# Side-chain swaps in a minibinder against a Moellerella wisconsensis minor fimbrial subunit

A protein surface made of strands and loops presents a mixed chemical problem. Nonpolar side chains lie among charged groups and exposed backbone, and a partner that displaces water from them must compensate for the hydrogen bonds it breaks. Here such a site, on the minor fimbrial subunit of Moellerella wisconsensis, is the target of a 63-residue helical minibinder.

Target sequence: MVKKSLYYLIGILFFYSSISLAENLNISGSLVNSPCKLLPSDSEVMIKFENLILRELYENTAGWEKKEFIIALSECDLSVGSSFKIKFTGDDSPNLKGYLALDQEQFKNKLAIGIETDSGLFLPLNEKPSLIQIKNNGRNEIKFRAYLKPTAEAIANKNIPIGNFTAKVVFTLAYD

Starting binder sequence: DVDEEQYSKLMQDLRAISKEISKDLAKGGISEEDRAMYKLQLEQYREKMPGNKETERLLKIFQ

The predicted pose of the binder on its target:
Amino acid sequence: MVKKSLYYLIGILFFYSSISLAENLNISGSLVNSPCKLLPSDSEVMIKFENLILRELYENTAGWEKKEFIIALSECDLSVGSSFKIKFTGDDSPNLKGYLALDQEQFKNKLAIGIETDSGLFLPLNEKPSLIQIKNNGRNEIKFRAYLKPTAEAIANKNIPIGNFTAKVVFTLAYD
Amino acid sequence: DVDEEQYSKLMQDLRAISKEISKDLAKGGISEEDRAMYKLQLEQYREKMPGNKETERLLKIFQ
Repeated sequence: MVKKSLYYLIGILFFYSSISLAENLNISGSLVNSPCKLLPSDSEVMIKFENLILRELYENTAGWEKKEFIIALSECDLSVGSSFKIKFTGDDSPNLKGYLALDQEQFKNKLAIGIETDSGLFLPLNEKPSLIQIKNNGRNEIKFRAYLKPTAEAIANKNIPIGNFTAKVVFTLAYD
Repeated sequence: DVDEEQYSKLMQDLRAISKEISKDLAKGGISEEDRAMYKLQLEQYREKMPGNKETERLLKIFQ
């Protein structure tokens, strides 16, 4: 009786510890009318911006900390086509057009998230789709980067708050 | 402004866009939606690769 209750308490404590993992940016999406497949395991991407360093944000005003992420497509057939349109949709930053707003109010008008291609081409949110290319039959891994972008006001006032933030963005890939 | 590796990636992507524009023109034209998409991307290429001849050539299609 007592030993069984102790095992349940240990199991409960272990389970609660698993809940504390922090991810800043959730990227999820879908594929429409495609010669490829988007597997469920590849339809959601999590990025963590660790160790926010304010000096780097104020010094790298075009964007910092750039984190690579991959949207993977499976079973692609290049004989059908190799060009896709991608659109990112999310909560638009009020002061940085095309940038993703953070969920927490204290970061509004201070900090947002930008998305770009591997080549450094800015992909504005909620705008017309952008053209991307795949190069292989079968599996393709399309690289993007997400980064932190301070507002001009936040740079001038040096007032980006310290704290946790989250954000969510959705992608749609469409074959044309 | 960009290093040699990034410039190479930009040129690779630009050549792919050039191919897509050519395909659209061969089909009889570029939709208004696609014109806006191409112009937006090409303007960013011009910013990242100032003086790039291929970027300027492609932008003239939309002038």

All structures and effects come from comparing computed models of the complex, and none is measured. Each round alters the reference, meaning the best design so far, which is initially the starting binder. Target residues are always identified as such, and all others belong to the binder.

## Round 1: Gln44→Met

Judged against the reference, Gln44→Met confers greatly diminished predicted binding. Gln44, on helix 2, lies against target Leu121 and Phe122 and hydrogen-bonds to the latter's backbone. Methionine has a similar length but no amide, so loss of that bond is a plausible cause. The variant has no reliable placement on the target, which leaves its contacts unknown.

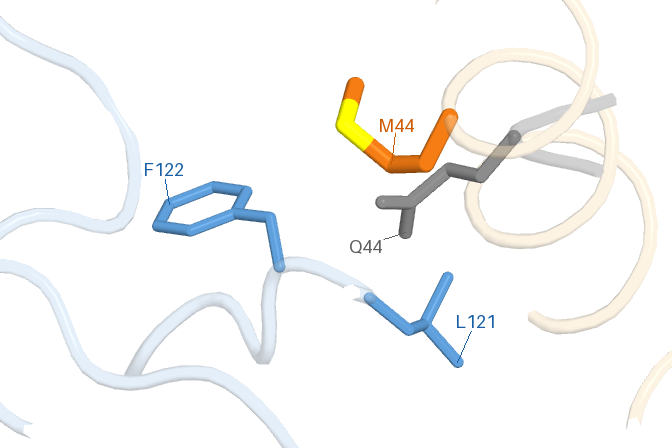
Gln44→Met near target Leu121 and Phe122, with the old side chain in gray, the new one in orange and target residues in blue. Here and below, any dashes link polar atoms that lie close in one sampled model; the text goes by what most predictions agree on, which may be fewer bonds.

## Round 2: Gln44→Tyr

Against the target, Gln44→Tyr makes for a much worse predicted binder. Again the model cannot settle on a binding mode. Neither a flexible nonpolar chain nor a hydroxyl-bearing ring replaces glutamine, which suggests that the reach and geometry of its amide matter. Gln44 stays.

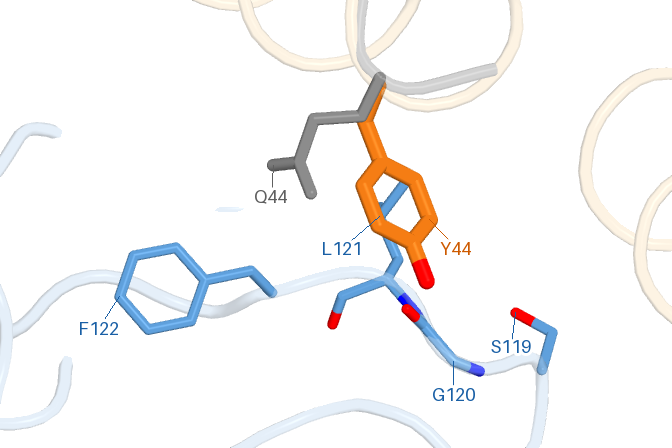
Gln44→Tyr, laid onto the earlier design's pose, with target Ser119, Gly120, Leu121 and Phe122.

## Round 3: Met11→Glu

Applied to the reference, Met11→Glu is roughly binding-neutral in the model. Neither side chain at this helix 1 position makes lasting contact with the target, which probably explains why a new negative charge is tolerated. The reference is unchanged.

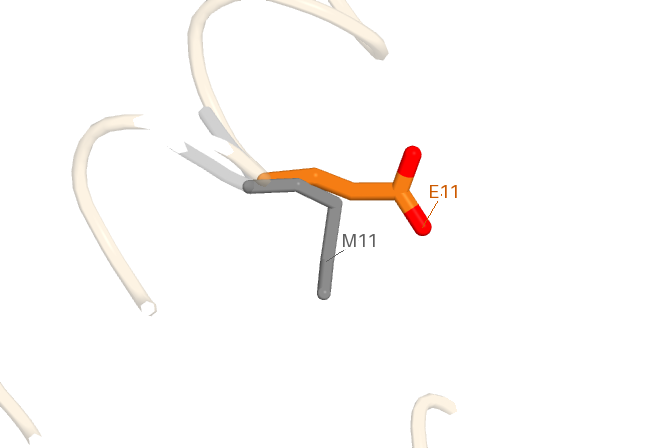
Met11→Glu, with no target residue near enough to be drawn.

## Round 4: Glu20→Thr

The modelled interface after Glu20→Thr is plausibly as stable as before. Glu20, on helix 1, touches target Ser83 and Leu131 and hydrogen-bonds to the serine. The shorter threonine keeps only the leucine contact, so that hydrogen bond seems to contribute little, perhaps because water serves equally well. The swap is not adopted.

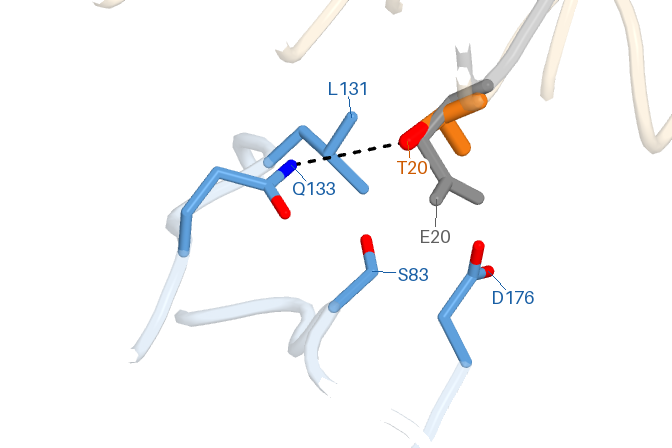
Glu20→Thr with target Ser83, Leu131, Gln133 and Asp176.

## Round 5: Gln41→Ile

In this model, Gln41→Ile appears to leave the binder worse at binding the target. Gln41, on helix 2, fits against target Leu121, Ser130 and Leu131 and hydrogen-bonds to the backbone of the last. Isoleucine, shorter and β-branched, cannot form that bond and only grazes these residues.

Tyr38 gains contact with target Leu131, but Glu20 loses its bond to target Ser83 and Lys48 its packing against target Gly120. Despite the nearby leucines, a polar group that reaches the backbone seems preferable, and Gln41 stays.

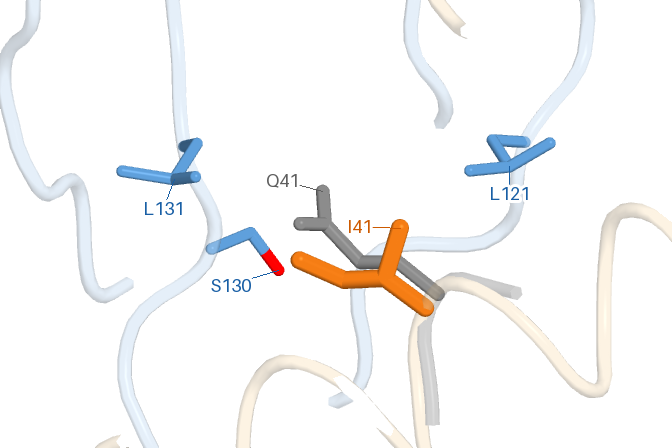
Gln41→Ile with target Leu121, Ser130 and Leu131.

## Round 6: Met37→Trp

Introduced into the reference, Met37→Trp produces a loss in predicted binding. The flexible Met37, on helix 2, nestles among target Lys85, Pro129, Ser130 and Leu131. Tryptophan instead meets target Lys128 and Ser130, hydrogen-bonding to the lysine's backbone, and the binder shifts.

Asp34 moves its salt bridge from target Lys85 to target Lys128, while Glu20 parts from target Ser83. The rigid indole is probably too bulky for the space that methionine fills. Met37 is retained.

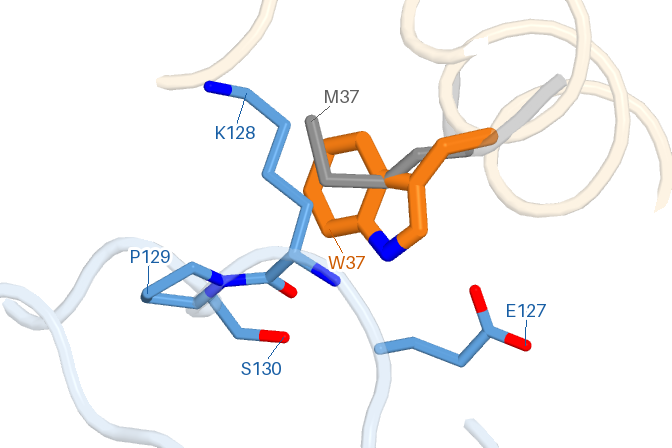
Met37→Trp, with the old binder laid onto the new pose, beside target Glu127, Lys128, Pro129 and Ser130.

## Round 7: Tyr45→Leu

Judged against the reference, Tyr45→Leu confers improved predicted binding. Both side chains reach from helix 2 to target Leu121, so the contact changes lie around them. Asp13 and Lys48 now touch that leucine, Gln41 no longer does, and Leu40 meets target Pro124. A smaller aliphatic side chain may let the neighboring residues settle more closely. Leu45 enters the reference.

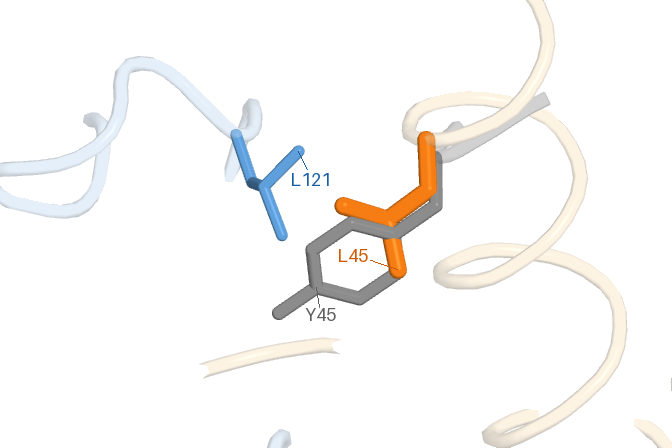
Tyr45→Leu with target Leu121.

## Round 8: Ala16→Phe

Against the target, Ala16→Phe makes for a better predicted binder. The methyl group of Ala16, on helix 1, reaches only target Gln133, whereas the phenyl ring spreads across target Ser83, Leu131, Ile132 and Gln133. Burial of this strand surface plausibly outweighs the packing lost between Asp13 and target Leu121, and between Lys48 and target Gly120 and Leu121. Phe16 is carried forward alongside Leu45.

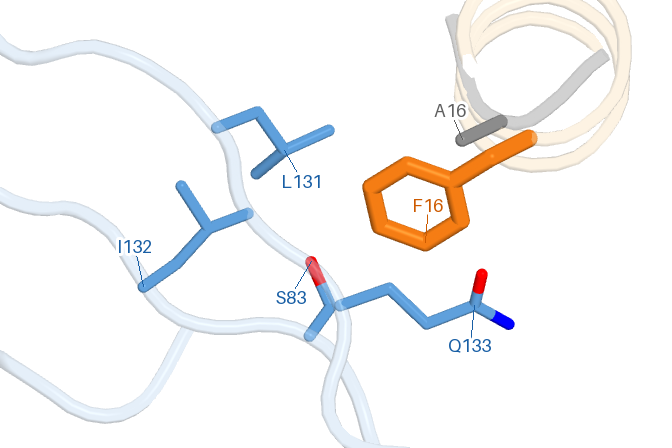
Ala16→Phe with target Ser83, Leu131, Ile132 and Gln133.

## Round 9: Leu10→Tyr

Applied to the reference, Leu10→Tyr is predicted to disfavor binding. Leu10, on helix 1, rests against target Ser119 and Leu121, and tyrosine keeps only the latter. Lys48 regains target Leu121, but Lys9 loses its packing and salt bridge with target Asp118. The larger ring may hold this part of the helix away from the target loop. Leu10 stays.

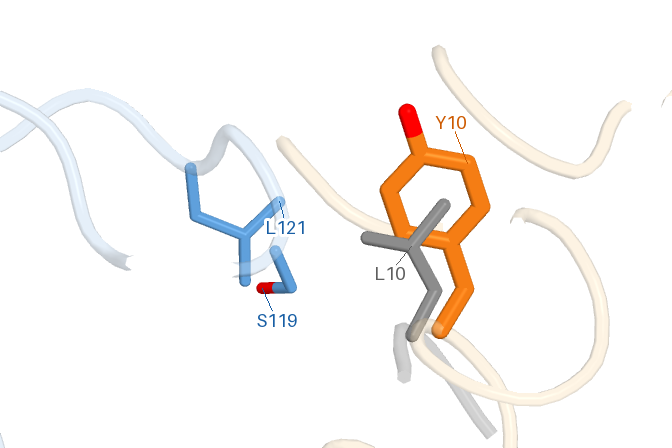
Leu10→Tyr with target Ser119 and Leu121.

## Round 10: Ile17→Leu

After Ile17→Leu, the computed interface is about as stable as before. Ile17, on helix 1, has no consistent target contact in the reference, while its isomer reaches target Leu131. That residue is already flanked by Phe16, Met37 and Gln41, so there may be little surface left to bury. The swap is not kept.

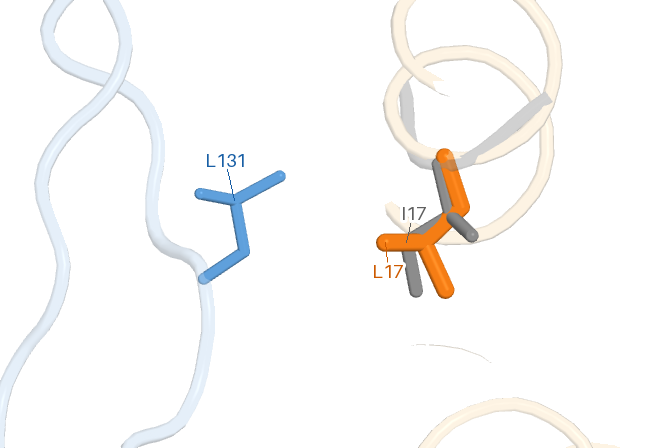
Ile17→Leu with target Leu131.

## Round 11: Gln6→Ile, Phe16→Leu and Glu56→Gln

In this model, Gln6→Ile, Phe16→Leu and Glu56→Gln together appear to leave the binder far worse at binding. On helix 1, Ile6 cannot reproduce the hydrogen bond from Gln6 to the backbone of target Ser119. Leu16 keeps target Leu131 and Gln133 but loses target Ser83 and Ile132. Position 56, on helix 3, has no persistent contact in either form.

The binder shifts, bringing Asp13 to target Thr117 and Leu121, and Glu20 replaces Asp34 as the partner of target Lys85. Leu10 leaves target Leu121, and Gln12 loses a hydrogen bond to target Lys135. This round alone cannot apportion the loss among the swaps, and none is kept.

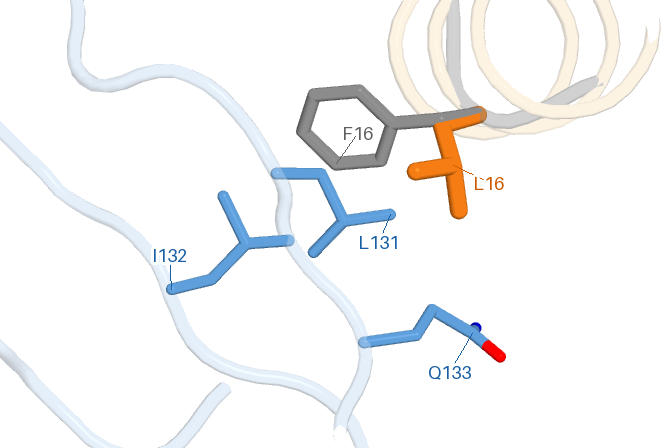
Phe16→Leu, with the old binder laid onto the new pose, beside target Leu131, Ile132 and Gln133.

## Round 12: Thr55→Val

Introduced into the reference, Thr55→Val produces essentially no net change in predicted binding. The swap exchanges a hydroxyl for a methyl group on helix 3, where neither residue durably engages the target. Thr55 remains.

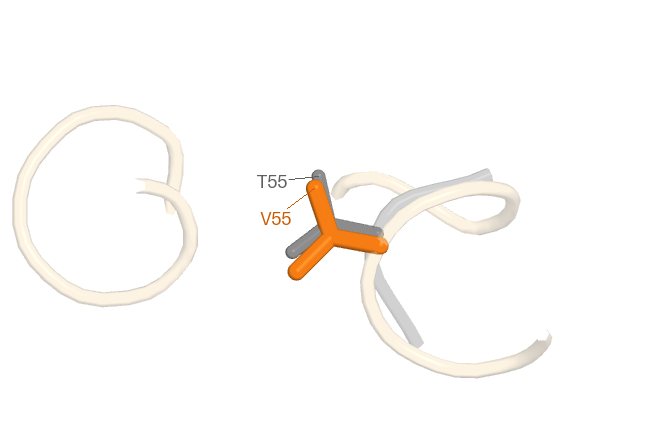
Thr55→Val, with no target residue close enough to show.

## Round 13: Phe16→Leu

Judged against the reference, Phe16→Leu alone confers greatly diminished predicted binding. As in round 11, leucine touches target Leu131 and Gln133, misses target Ser83 and Ile132, and accompanies a shift of the binder. Asp13 gains target Thr117 and Leu121, and Asp24 pairs with target Lys128. Leu10 loses target Leu121, and Asp34 moves away from target Lys85 and Asp176.

This swap is thus sufficient for a large predicted loss. Hydrophobicity alone seems inadequate, and the broad, flat ring may be what seats the helix on the strands. Phe16 stays.

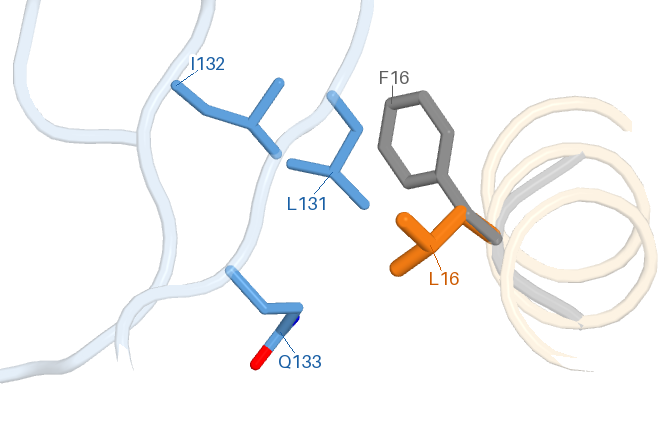
Phe16→Leu near target Leu131, Ile132 and Gln133, with the old binder superposed on the new pose.

## Round 14: Val2→Ile

Against the target, Val2→Ile makes for an essentially unchanged binder in the prediction. Position 2 lies in the N-terminal loop, and the extra carbon brings it into no regular contact with the target. The reference keeps valine.

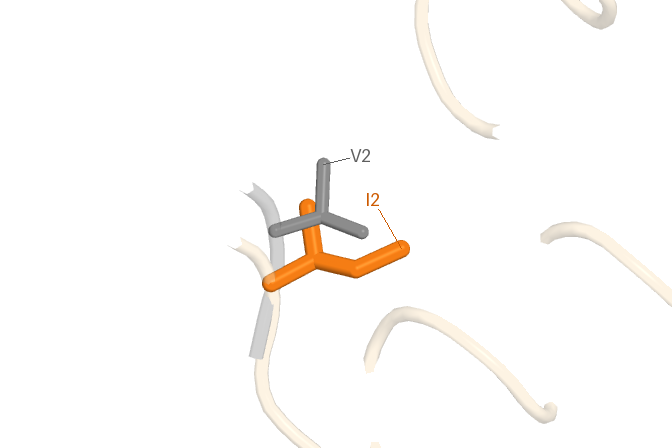
Val2→Ile, with no target residue within drawing range.

## Round 15: Gln6→Val, Phe16→Leu and Gln41→His

Applied to the reference, Gln6→Val, Phe16→Leu and Gln41→His strongly disfavor predicted binding. Val6 merely brushes target Ser119, without the backbone hydrogen bond. Leu16 reaches target Leu131, Ile132 and Gln133 but again misses target Ser83. His41 hydrogen-bonds to target Ser130 and gives up both the packing and the backbone bond with target Leu131.

Elsewhere, Asp13 and Lys48 gain target Leu121, Met37 loses target Lys85, and Asp34 draws away from the like charge of target Asp176. Because Phe16→Leu is so costly alone, the effects of its companions remain unresolved. The reference stands.

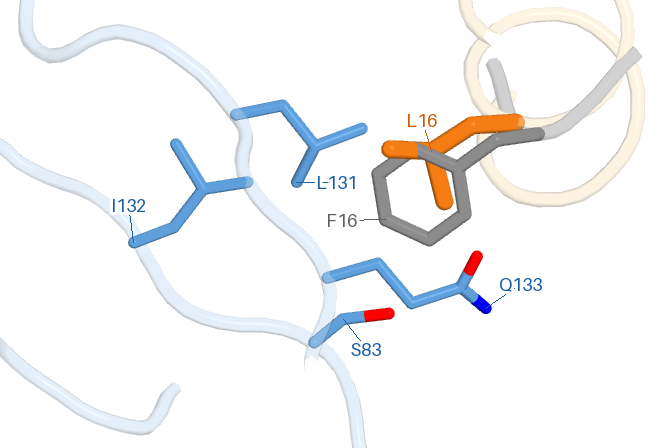
Phe16→Leu with target Ser83, Leu131, Ile132 and Gln133.

## Round 16: Ala36→Tyr, Met37→Gln and Gln44→Tyr

The interface after Ala36→Tyr, Met37→Gln and Gln44→Tyr is predicted to be far less stable. These helix 2 swaps add bulk where Ala36 meets target Lys128, add polarity where Met37 meets target Pro129 and Leu131, and remove the amide bonded to target Phe122. The complex is too uncertain for new contacts to be assigned. Gln44→Tyr had a similar effect in round 2 and could suffice here, but the other swaps are not isolated. None is adopted.

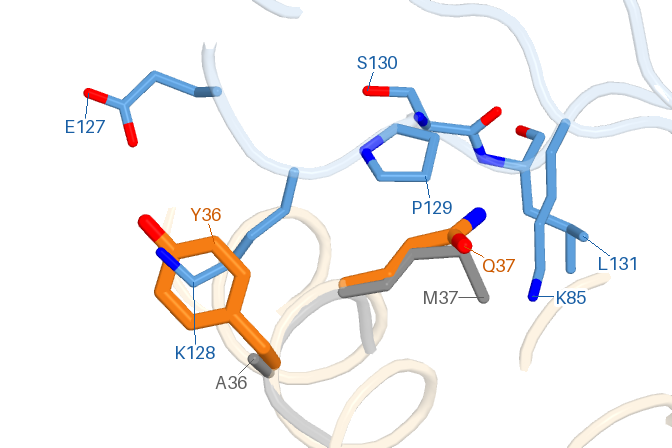
Met37→Gln and Ala36→Tyr, laid onto the earlier design's pose, with target Lys85 and Glu127 through Leu131.

## Round 17: Glu4→Asp, Met11→Glu and Leu40→Phe

In this model, Glu4→Asp, Met11→Glu and Leu40→Phe together appear to leave the binder better at binding. Positions 4 and 11, on helix 1, make no sustained target contact before or after. On helix 2, Phe40 lies against target Pro124, as Leu40 does.

Aromatic rings often stack favorably on proline, and Met11→Glu alone is about neutral in round 3, so Phe40 is a plausible contributor. However, the unchanged contacts do not explain the gain, and credit belongs to the set. All three swaps enter the reference.

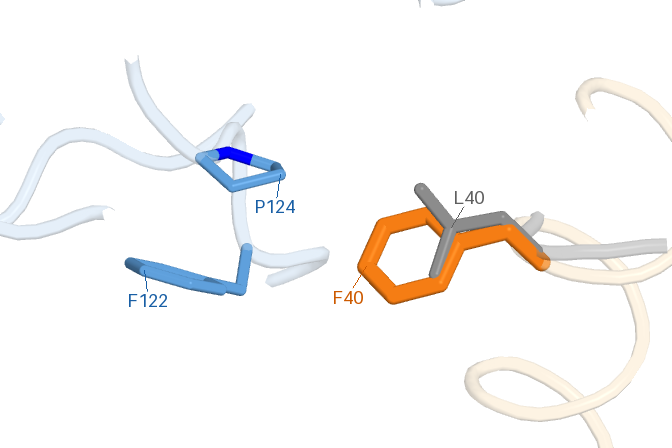
Leu40→Phe with target Phe122 and Pro124.

## Round 18: Asp13→Leu

Introduced into the reference, Asp13→Leu produces a loss in computed binding. Asp13, on helix 1, hydrogen-bonds to target Ser119. Leucine exchanges that bond for nonpolar contact with target Leu121, and Lys9 loses touch with target Ser119. The carboxylate probably helps align the helix with this loop in a way that packing cannot. Asp13 is retained.

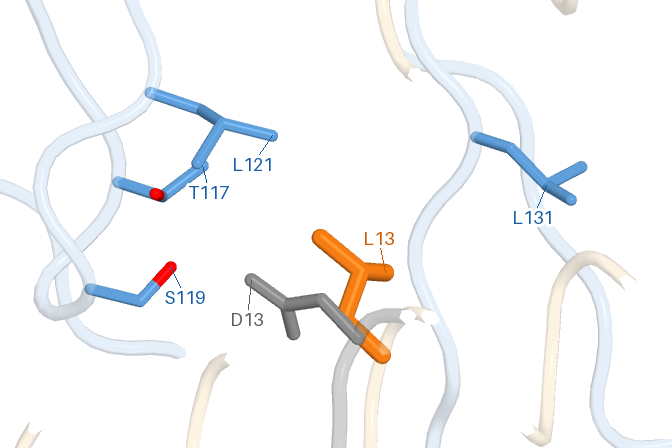
Asp13→Leu with target Thr117, Ser119, Leu121 and Leu131.

## The final design and the preferences of the site

The best design overall is that of round 17, whose predicted binding is far better than that of the start and whose interface is modelled with confidence. It carries Glu4→Asp, Met11→Glu, Ala16→Phe, Leu40→Phe and Tyr45→Leu.

Final binder sequence: DVDDEQYSKLEQDLRFISKEISKDLAKGGISEEDRAMYKFQLEQLREKMPGNKETERLLKIFQ

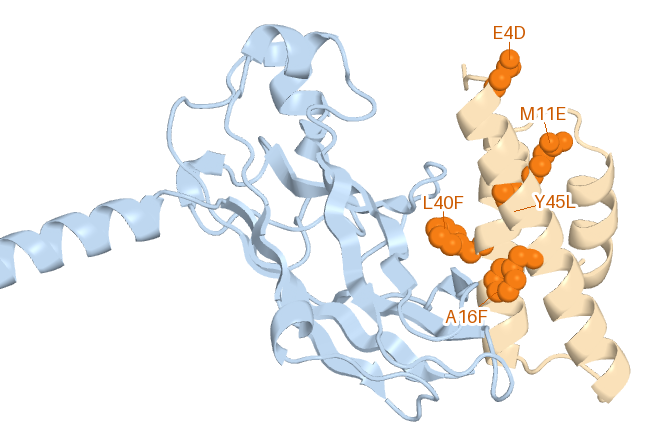
The whole final complex, with the target in pale blue, the binder in pale orange and side chains that differ from the start as orange spheres.

The predictions favor nonpolar side chains matched in shape to each part of the site. Position 16 does best with phenylalanine spanning the strands around target Leu131, position 37 with flexible methionine rather than tryptophan, and positions 10 and 45 with leucine rather than tyrosine beside target Leu121. Phenylalanine at position 40, against target Pro124, is supported only as part of a combination.

They also favor specific polar partners amid this packing: glutamines at positions 41 and 44 for the backbone of target Leu131 and Phe122, and aspartate at position 13 for target Ser119. The Gln6 hydrogen bond and the salt bridges from Lys9 to target Asp118 and from Asp34 to target Lys85 persist, although none is tested alone. The single swaps tried at positions 2, 11, 17, 20 and 55 make little difference.

On this evidence, a design should avoid trading the hydrogen bonds at positions 13, 41 and 44 for hydrophobic bulk, crowding positions 10 and 37 with large rings, or giving up the ring at position 16.